Shaping a nanobody to the ATP synthase epsilon subunit

A single tryptophan sits near the end of the F-type H+-transporting ATPase subunit epsilon from Peptostreptococcus, on a patch of strands it shares with methionine, other aromatics and several charged residues. That patch is the target for our nanobody. Every structure and outcome here is computed, and no binding was measured in the lab.

Target: MFKLKVVTPHKTFYDEIAEMVIFKTIVGDRAILRGHVPIVTGIKEGKLKIKKDGKFMYAEIGNGFVTVDPNSETVIVTERAEWGAEE

Starting nanobody: QVQLVESGGGSVQAGGSLRLSCAASGKLRNFYAVGWFRQAPGKEREGVAALQVFLGKTYYADSVKGRFTVSLDNAKNTVYLQMNSLKPEDTALYYCAADRTGTSGLLEAERYDYWGQGTQVTVSA

Predicted structure:
Amino acid sequence: MFKLKVVTPHKTFYDEIAEMVIFKTIVGDRAILRGHVPIVTGIKEGKLKIKKDGKFMYAEIGNGFVTVDPNSETVIVTERAEWGAEE
Amino acid sequence: QVQLVESGGGSVQAGGSLRLSCAASGKLRNFYAVGWFRQAPGKEREGVAALQVFLGKTYYADSVKGRFTVSLDNAKNTVYLQMNSLKPEDTALYYCAADRTGTSGLLEAERYDYWGQGTQVTVSA
Repeated sequence: MFKLKVVTPHKTFYDEIAEMVIFKTIVGDRAILRGHVPIVTGIKEGKLKIKKDGKFMYAEIGNGFVTVDPNSETVIVTERAEWGAEE
Repeated sequence: QVQLVESGGGSVQAGGSLRLSCAASGKLRNFYAVGWFRQAPGKEREGVAALQVFLGKTYYADSVKGRFTVSLDNAKNTVYLQMNSLKPEDTALYYCAADRTGTSGLLEAERYDYWGQGTQVTVSA
């Protein structure tokens, strides 16, 4: 598990522990888990999937970027975020 | 855009039961959480019960635990609050609320983006 924060210009959308987060990039989907190497990369608008307590939660997010630090702390900065259904 | 409409309120004697309903114009599965709040005269609005839609977890205020049950019917797109063993202190205006963007605790009013107009519950001794 790792710390995940998702922020928009208006508020912090998510600030809790996660088991996995999946977001879209220009070259496909990417997943972050504990132990992922540090990166900074762009996020393409679309579905965000957050795994917690063995289940996925779904959100629609805008364009943005993600940073992962050496402690696996992950920050997604995005133009917008709203919770939503899987599809 | 999203409308929440409560129903099922009314007057009942202590020890009785009522079931509140909250119908949504949008799909409830699009929300992170749905909650019930109440406000009695001269008091601040307080969280009563909430359901986290993704994980299926329910949360209750200590004052109603064991007496109230929150549930979701996806087919009817409706959230229910079953209130049993009602007491005069449960008398209040009851609100349904839903959240797409909040980060506060599930029984905290500032989490919720969408609110109904409320339905009155009156419990006589």

Residues are numbered sequentially along each chain. At the start, the binder's Tyr32 and Phe54 lie against that tryptophan, target Trp83, while its CDR3 loop reaches target Lys11, Phe13 and Glu82. Each trial alters the running best, and every change is to the binder.

In CDR3, Arg100 forms a salt bridge with target Glu82 and hydrogen-bonds to the Trp83 backbone, while Thr101 bonds to target Lys11 and rests on Glu82. After p.Arg100Glu + p.Thr101Ser, how well is the binder predicted to bind?

Result: probably better, and the pair becomes the running best. Glu100 forms a salt bridge with target Lys11 and keeps a backbone bond to Trp83, while Ser101 sits lightly beside the target. Binder Gly102 now pairs backbone to backbone with target Phe13 and Asp15. The new charge partner and backbone pairing plausibly outweigh the contacts lost, though neither change is tested alone.

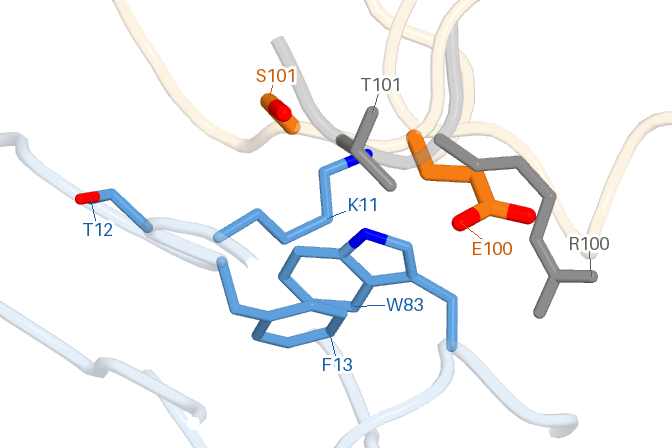
p.Arg100Glu + p.Thr101Ser by target Lys11, Thr12, Phe13 and Trp83, with the old binder overlaid on the new pose, old side chains gray, new ones orange and target residues blue. The close-ups each come from a single predicted structure, whose polar contacts are dashed; the text follows the consensus of the predictions, so the two can differ.

Further along CDR3, Ser104 makes a backbone hydrogen bond to target Glu16. Is the p.Ser104Tyr variant predicted to bind less well than the running best?

Result: yes, the predicted binding is far weaker. The variant has no reliable modelled placement. A broad, rigid ring may fit poorly beside Glu16.

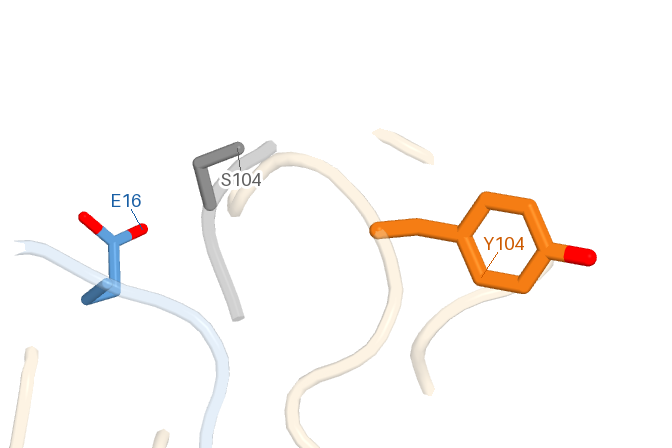
p.Ser104Tyr near target Glu16, overlaid on the earlier design's pose.

In CDR1, Asn30 only brushes target Trp83. Would you expect p.Asn30Gly to loosen the binder's hold?

Result: no, the predicted hold tightens, and the change is kept. Gly30 brushes the same residue, so contacts don't explain the gain. Glycine may let the loop bend more comfortably.

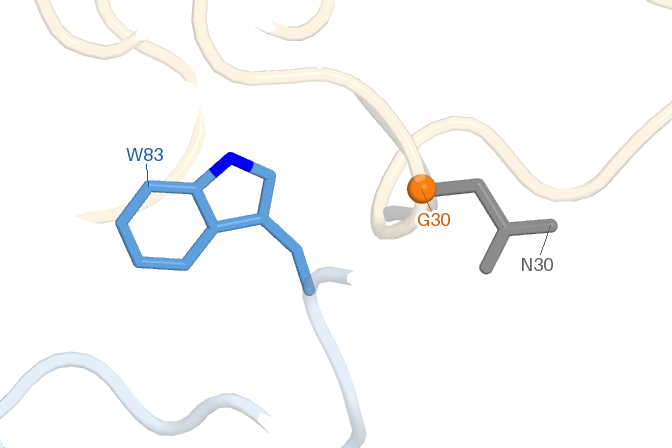
p.Asn30Gly beside target Trp83.

Binder Arg29 grazes target Trp83 and Gly84, Gly30 grazes Trp83, and Thr103 lies lightly against target Asp15 and Glu16. What binding is predicted after p.Arg29Val + p.Gly30Glu + p.Thr103Ala?

Result: probably far weaker, with no convincing complex. Losing the flexible glycine, or shifting CDR1 toward negative charge, could matter, but the three changes cannot be separated.

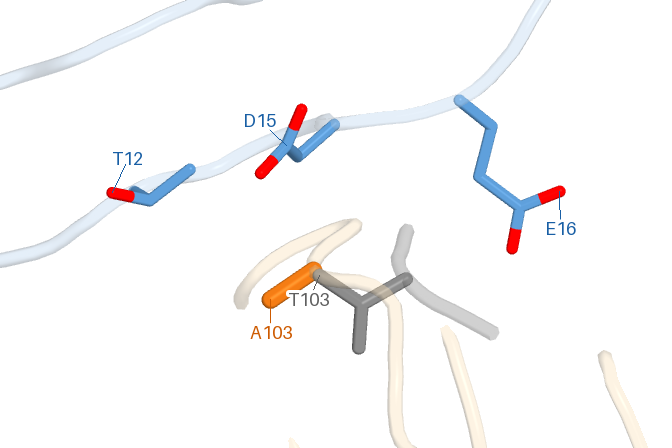
p.Thr103Ala with target Thr12, Asp15 and Glu16.

In CDR2, Leu55 nestles against target Lys52, Asp53, Lys55 and Met57. Is p.Leu55Asp expected to bind less well than the running best?

Result: yes, much weaker binding is predicted, and no dependable pose emerges. Two nearby lysines might seem to invite an acid, but leucine probably uses their greasy stems along with the methionine. Aspartate offers little nonpolar surface and brings a negative charge toward target Asp53.

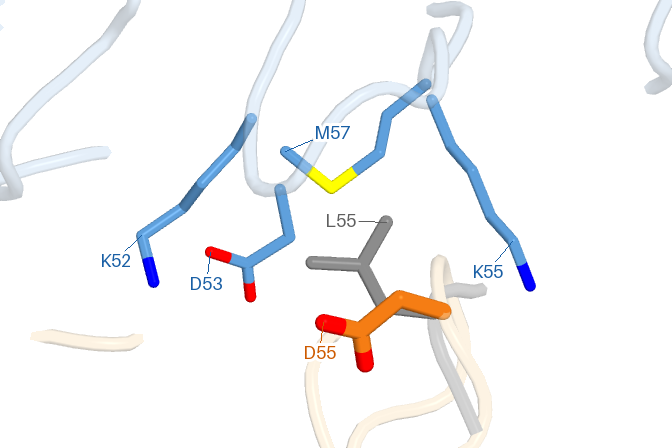
p.Leu55Asp among target Lys52, Asp53, Lys55 and Met57, overlaid on the earlier design's pose.

Binder Leu55 occupies that same patch, and Gly102 bonds through its backbone to target Phe13 and Asp15. Would you expect p.Leu55Lys + p.Gly102Asn to loosen the hold?

Result: yes, the predicted hold loosens greatly, leaving the placement uncertain. The new lysine would face two target lysines, and asparagine adds bulk where the backbones come close. Either could be responsible.

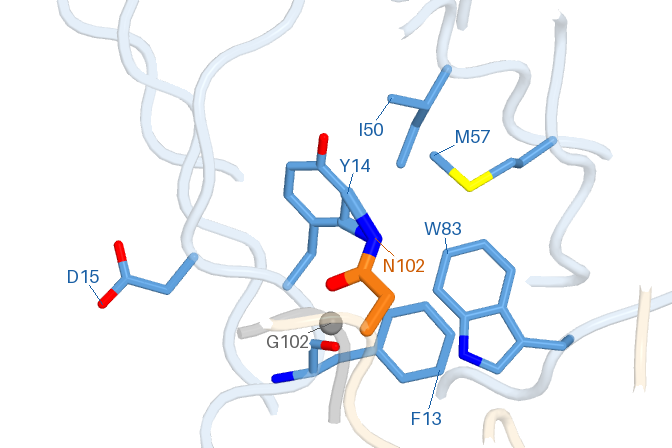
p.Gly102Asn with target Phe13, Tyr14, Asp15, Ile50, Met57 and Trp83.

Arg29 skims target Trp83 and Gly84, while Leu55 and Gly102 hold the contacts just described. How well is the binder predicted to bind after p.Arg29Pro + p.Leu55Asn + p.Gly102Tyr?

Result: probably much less well, with no trustworthy pose. Proline restricts CDR1, asparagine gives up leucine's nonpolar surface, and tyrosine could crowd the backbone pairing. The blame cannot be assigned to any one.

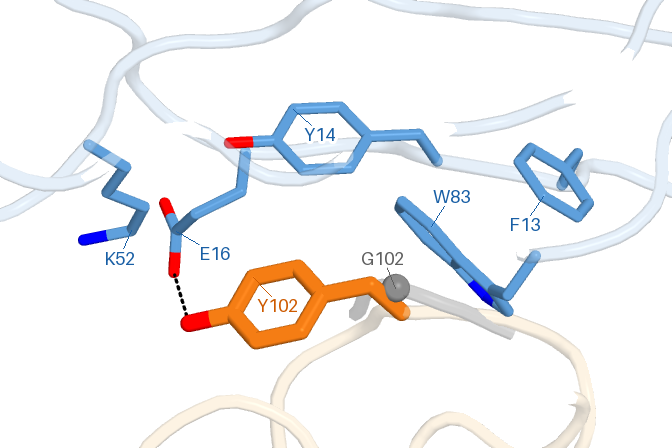
p.Gly102Tyr with target Phe13, Tyr14, Glu16, Lys52 and Trp83.

In CDR2, Phe54 lies against target Met57 and Trp83. Is the p.Phe54Gln variant predicted to bind less well than the running best?

Result: no, better binding is predicted, and this becomes the running best. Gln54 packs against both residues, so a ring seems unnecessary, and a slimmer side chain with a polar tip may fit more easily. Elsewhere, binder Ser104 adds a hydrogen bond to target Glu16, while Tyr32 loses its packing with target Tyr14 and Leu55 with target Asp53.

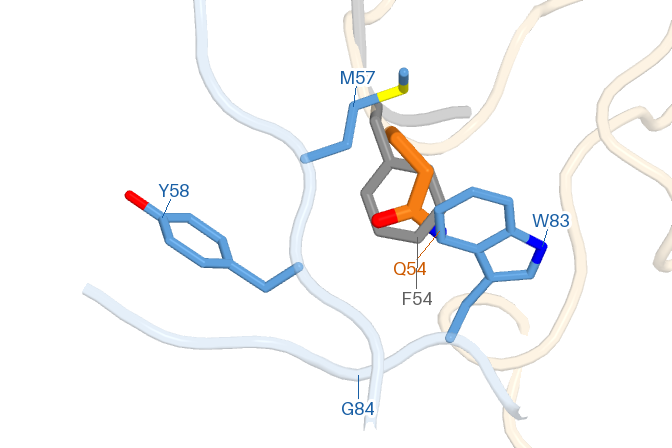
p.Phe54Gln with target Met57, Tyr58, Trp83 and Gly84.

Binder Gln52 makes slight contact with target Met57, and Ser104 now has two hydrogen bonds to target Glu16. Would you expect p.Gln52Ile + p.Ser104Thr to loosen the hold?

Result: yes, the modelled hold loosens. Ile52 only grazes target Lys52 and Met57, and Thr104 rests on Glu16 without either bond. Binder Gln54 trades its packing on target Trp83 for a bond to the Tyr58 backbone. The lost bonds may contribute, but the changes are not isolated.

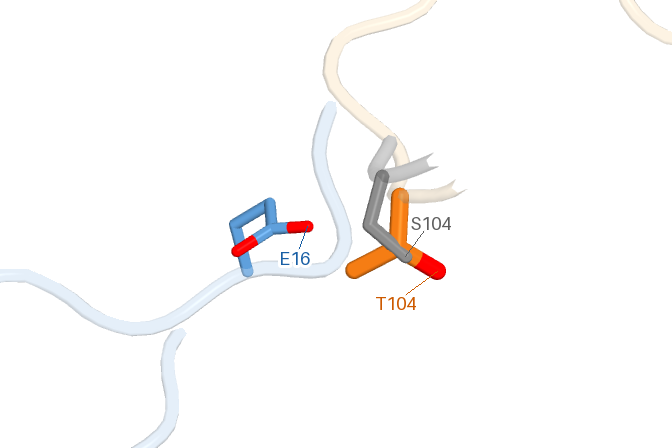
p.Ser104Thr beside target Glu16.

In CDR3, Thr103 skims target Asp15 and Glu16, next to the doubly bonded Ser104. What binding is predicted after p.Thr103Gly + p.Ser104Thr?

Result: probably weaker than before. Both new residues merely brush Asp15 and Glu16. Binder Gln54 makes the same trade, and Tyr32 regains target Tyr14. Threonine at 104 is common to both setbacks, suggesting that it replaces serine poorly while serine holds those bonds.

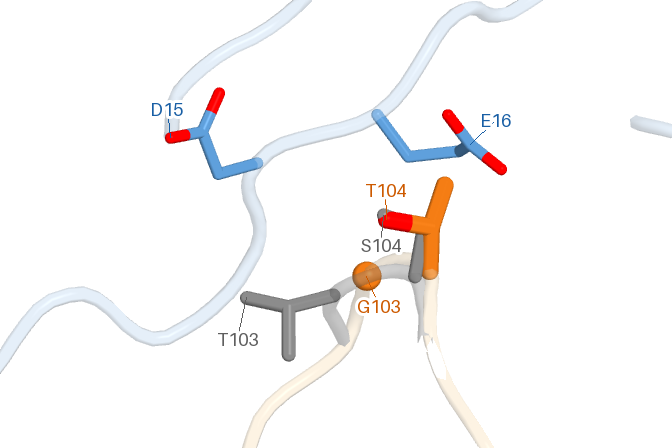
p.Thr103Gly + p.Ser104Thr beside target Asp15 and Glu16.

In CDR1, Tyr32 presses against target Met57 and Trp83. Is p.Tyr32Met expected to bind less well than the running best?

Result: yes, far weaker binding is predicted, and the binder finds no settled position. This lone change suggests that a greasy side chain is not enough. Tyrosine's broad, flat ring probably fills the space between methionine and tryptophan better than a flexible chain.

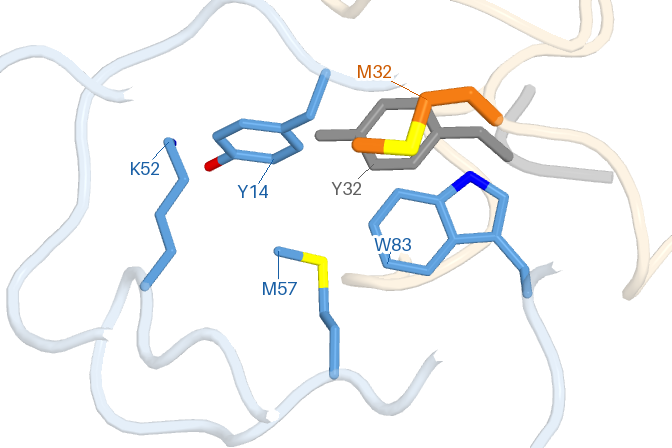
p.Tyr32Met with target Tyr14, Lys52, Met57 and Trp83.

Alongside that Tyr32 contact, binder Ser101 bonds to the backbone of target Thr12, and Ser104 to target Glu16. Would you expect p.Tyr32His + p.Ser101Thr + p.Ser104Asn to loosen the hold?

Result: yes, the predicted hold loosens sharply, with no credible pose. Histidine's smaller, more polar ring may be a poor stand-in for tyrosine, though either serine replacement could contribute.

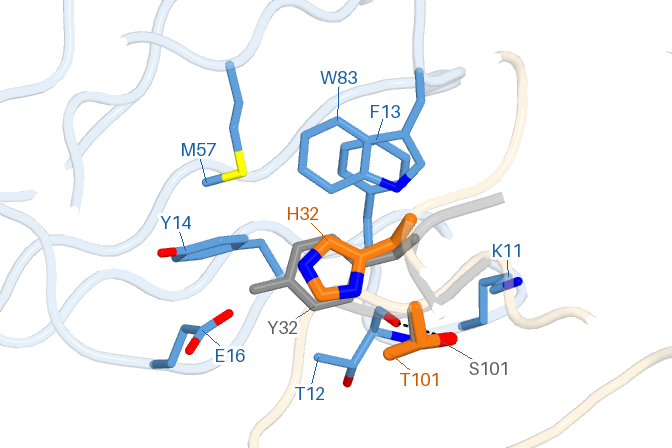
p.Tyr32His + p.Ser101Thr with target Lys11, Thr12, Phe13, Tyr14, Glu16, Met57 and Trp83.

In CDR3, Asp99 has no lasting contact with the target, and Thr103 only skims target Asp15 and Glu16. How well is the binder predicted to bind after p.Asp99Val + p.Thr103Gly?

Result: probably better, and both changes are carried forward. Val99 still makes no steady contact, and Gly103 remains peripheral. Binder Gln54 leaves target Trp83 to pack on Tyr58 and bond to its backbone, Ser104 loses hydrogen bonding to target Glu16, and binder Lys57 comes close to the like-charged target Lys52. These mixed shifts don't explain the gain, which may come from the loop's shape.

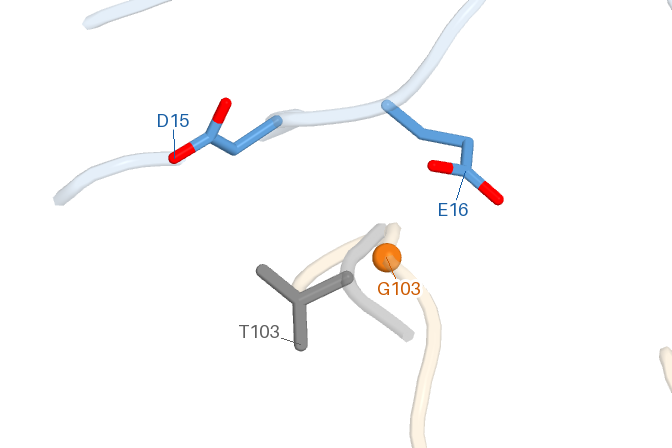
p.Thr103Gly beside target Asp15 and Glu16.

In CDR2, Lys57 forms a salt bridge with target Asp53 while sitting near target Lys52, and Ser104 now just brushes target Glu16. Is the p.Lys57Thr + p.Ser104Thr variant predicted to bind less well than the running best?

Result: no, comparable binding is predicted, and the running best stands. Thr57 grazes Asp53, Thr104 rests on Glu16, and binder Gln54 stops packing on target Tyr58. Removing an attraction and a repulsion together may roughly cancel, and position 104 has no bonds left to lose.

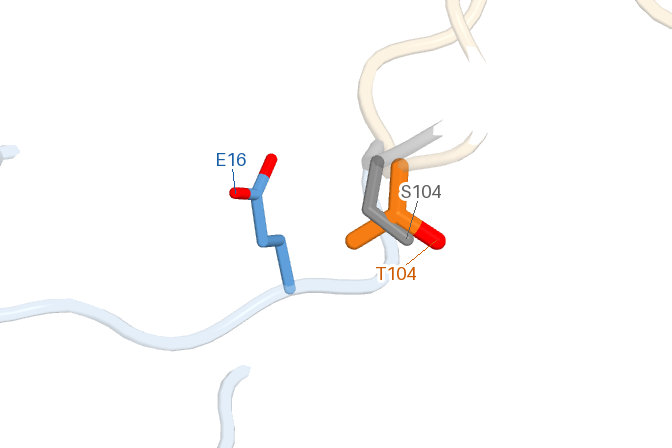
p.Ser104Thr next to target Glu16.

Binder Tyr32 still lies on target Met57 and Trp83, and Gly102 still pairs with target Phe13 and Asp15. Would you expect p.Tyr32Lys + p.Gly102Leu to loosen the hold?

Result: yes, the modelled hold is far looser, and no reliable complex forms. Lysine would put a charge in a largely nonpolar spot, and leucine could obstruct the backbone pairing. Either might be enough.

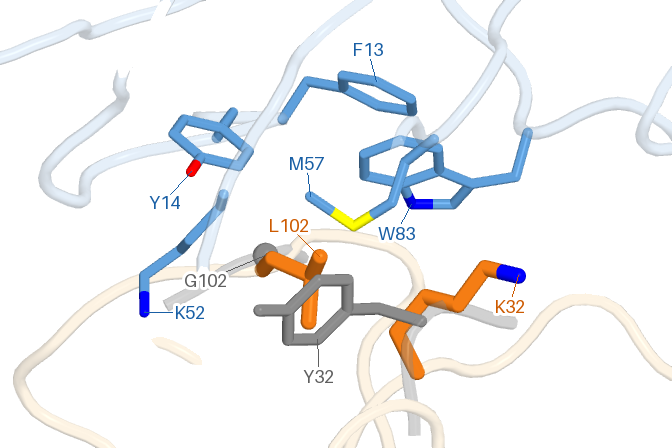
p.Tyr32Lys + p.Gly102Leu with target Phe13, Tyr14, Lys52, Met57 and Trp83.

Binder Gln52 skims target Lys52 and Asp53, Lys57 sits between that same opposing pair of charges, and Ser104 brushes target Glu16. What binding is predicted after p.Gln52Ile + p.Lys57Thr + p.Ser104Arg?

Result: probably better, and all three are kept. Arg104 lies along Glu16 and forms a salt bridge with it, Thr57 hydrogen-bonds to Asp53, and Ile52 grazes target Met57. Binder Tyr32 regains target Tyr14, and Leu55 adds a backbone bond to target Lys55. Arginine's reach and charge are an appealing explanation, since the other two changes brought no gain alongside Thr104, but it is never tested alone.

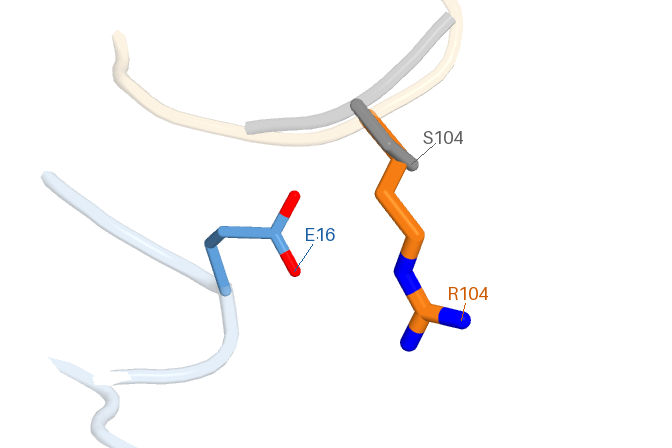
p.Ser104Arg beside target Glu16.

This design is the overall best, with a confidently modelled interface and far better predicted binding than the start. It carries p.Asn30Gly + p.Gln52Ile + p.Phe54Gln + p.Lys57Thr + p.Asp99Val + p.Arg100Glu + p.Thr101Ser + p.Thr103Gly + p.Ser104Arg.

Final nanobody: QVQLVESGGGSVQAGGSLRLSCAASGKLRGFYAVGWFRQAPGKEREGVAALIVQLGTTYYADSVKGRFTVSLDNAKNTVYLQMNSLKPEDTALYYCAAVESGGRGLLEAERYDYWGQGTQVTVSA

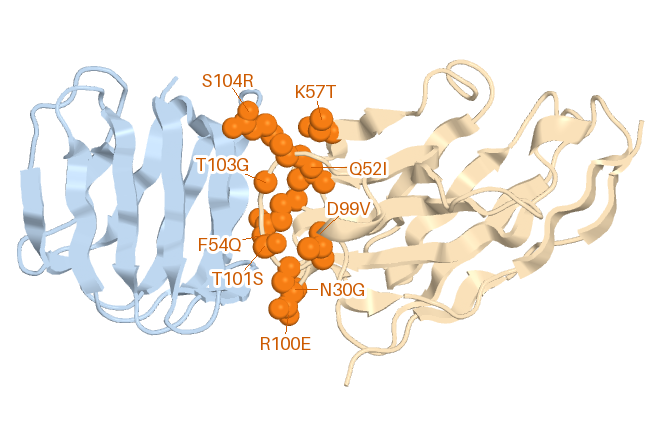
The whole final complex, with the target pale blue, the binder pale orange and side chains that differ from the start as orange spheres.

The predictions favor a binder that covers target Met57 and its neighbours: tyrosine at 32 against target Tyr14, Met57 and Trp83, leucine at 55 against target Lys52, Lys55 and Met57, and glutamine at 54 reaching target Tyr58. They favor glycine at 102, where the backbone pairs with target Phe13 and Asp15, and glycine over asparagine at 30. Around this core, the best design matches the target's polar groups, with binder Glu100 facing Lys11, Arg104 facing Glu16 and Thr57 bonding to Asp53.

The predictions argue against giving up the tyrosine at 32, putting charged or polar residues at 55, or placing tyrosine at 104. Adding a side chain at 102 also looks risky, although that is only ever tried together with other changes.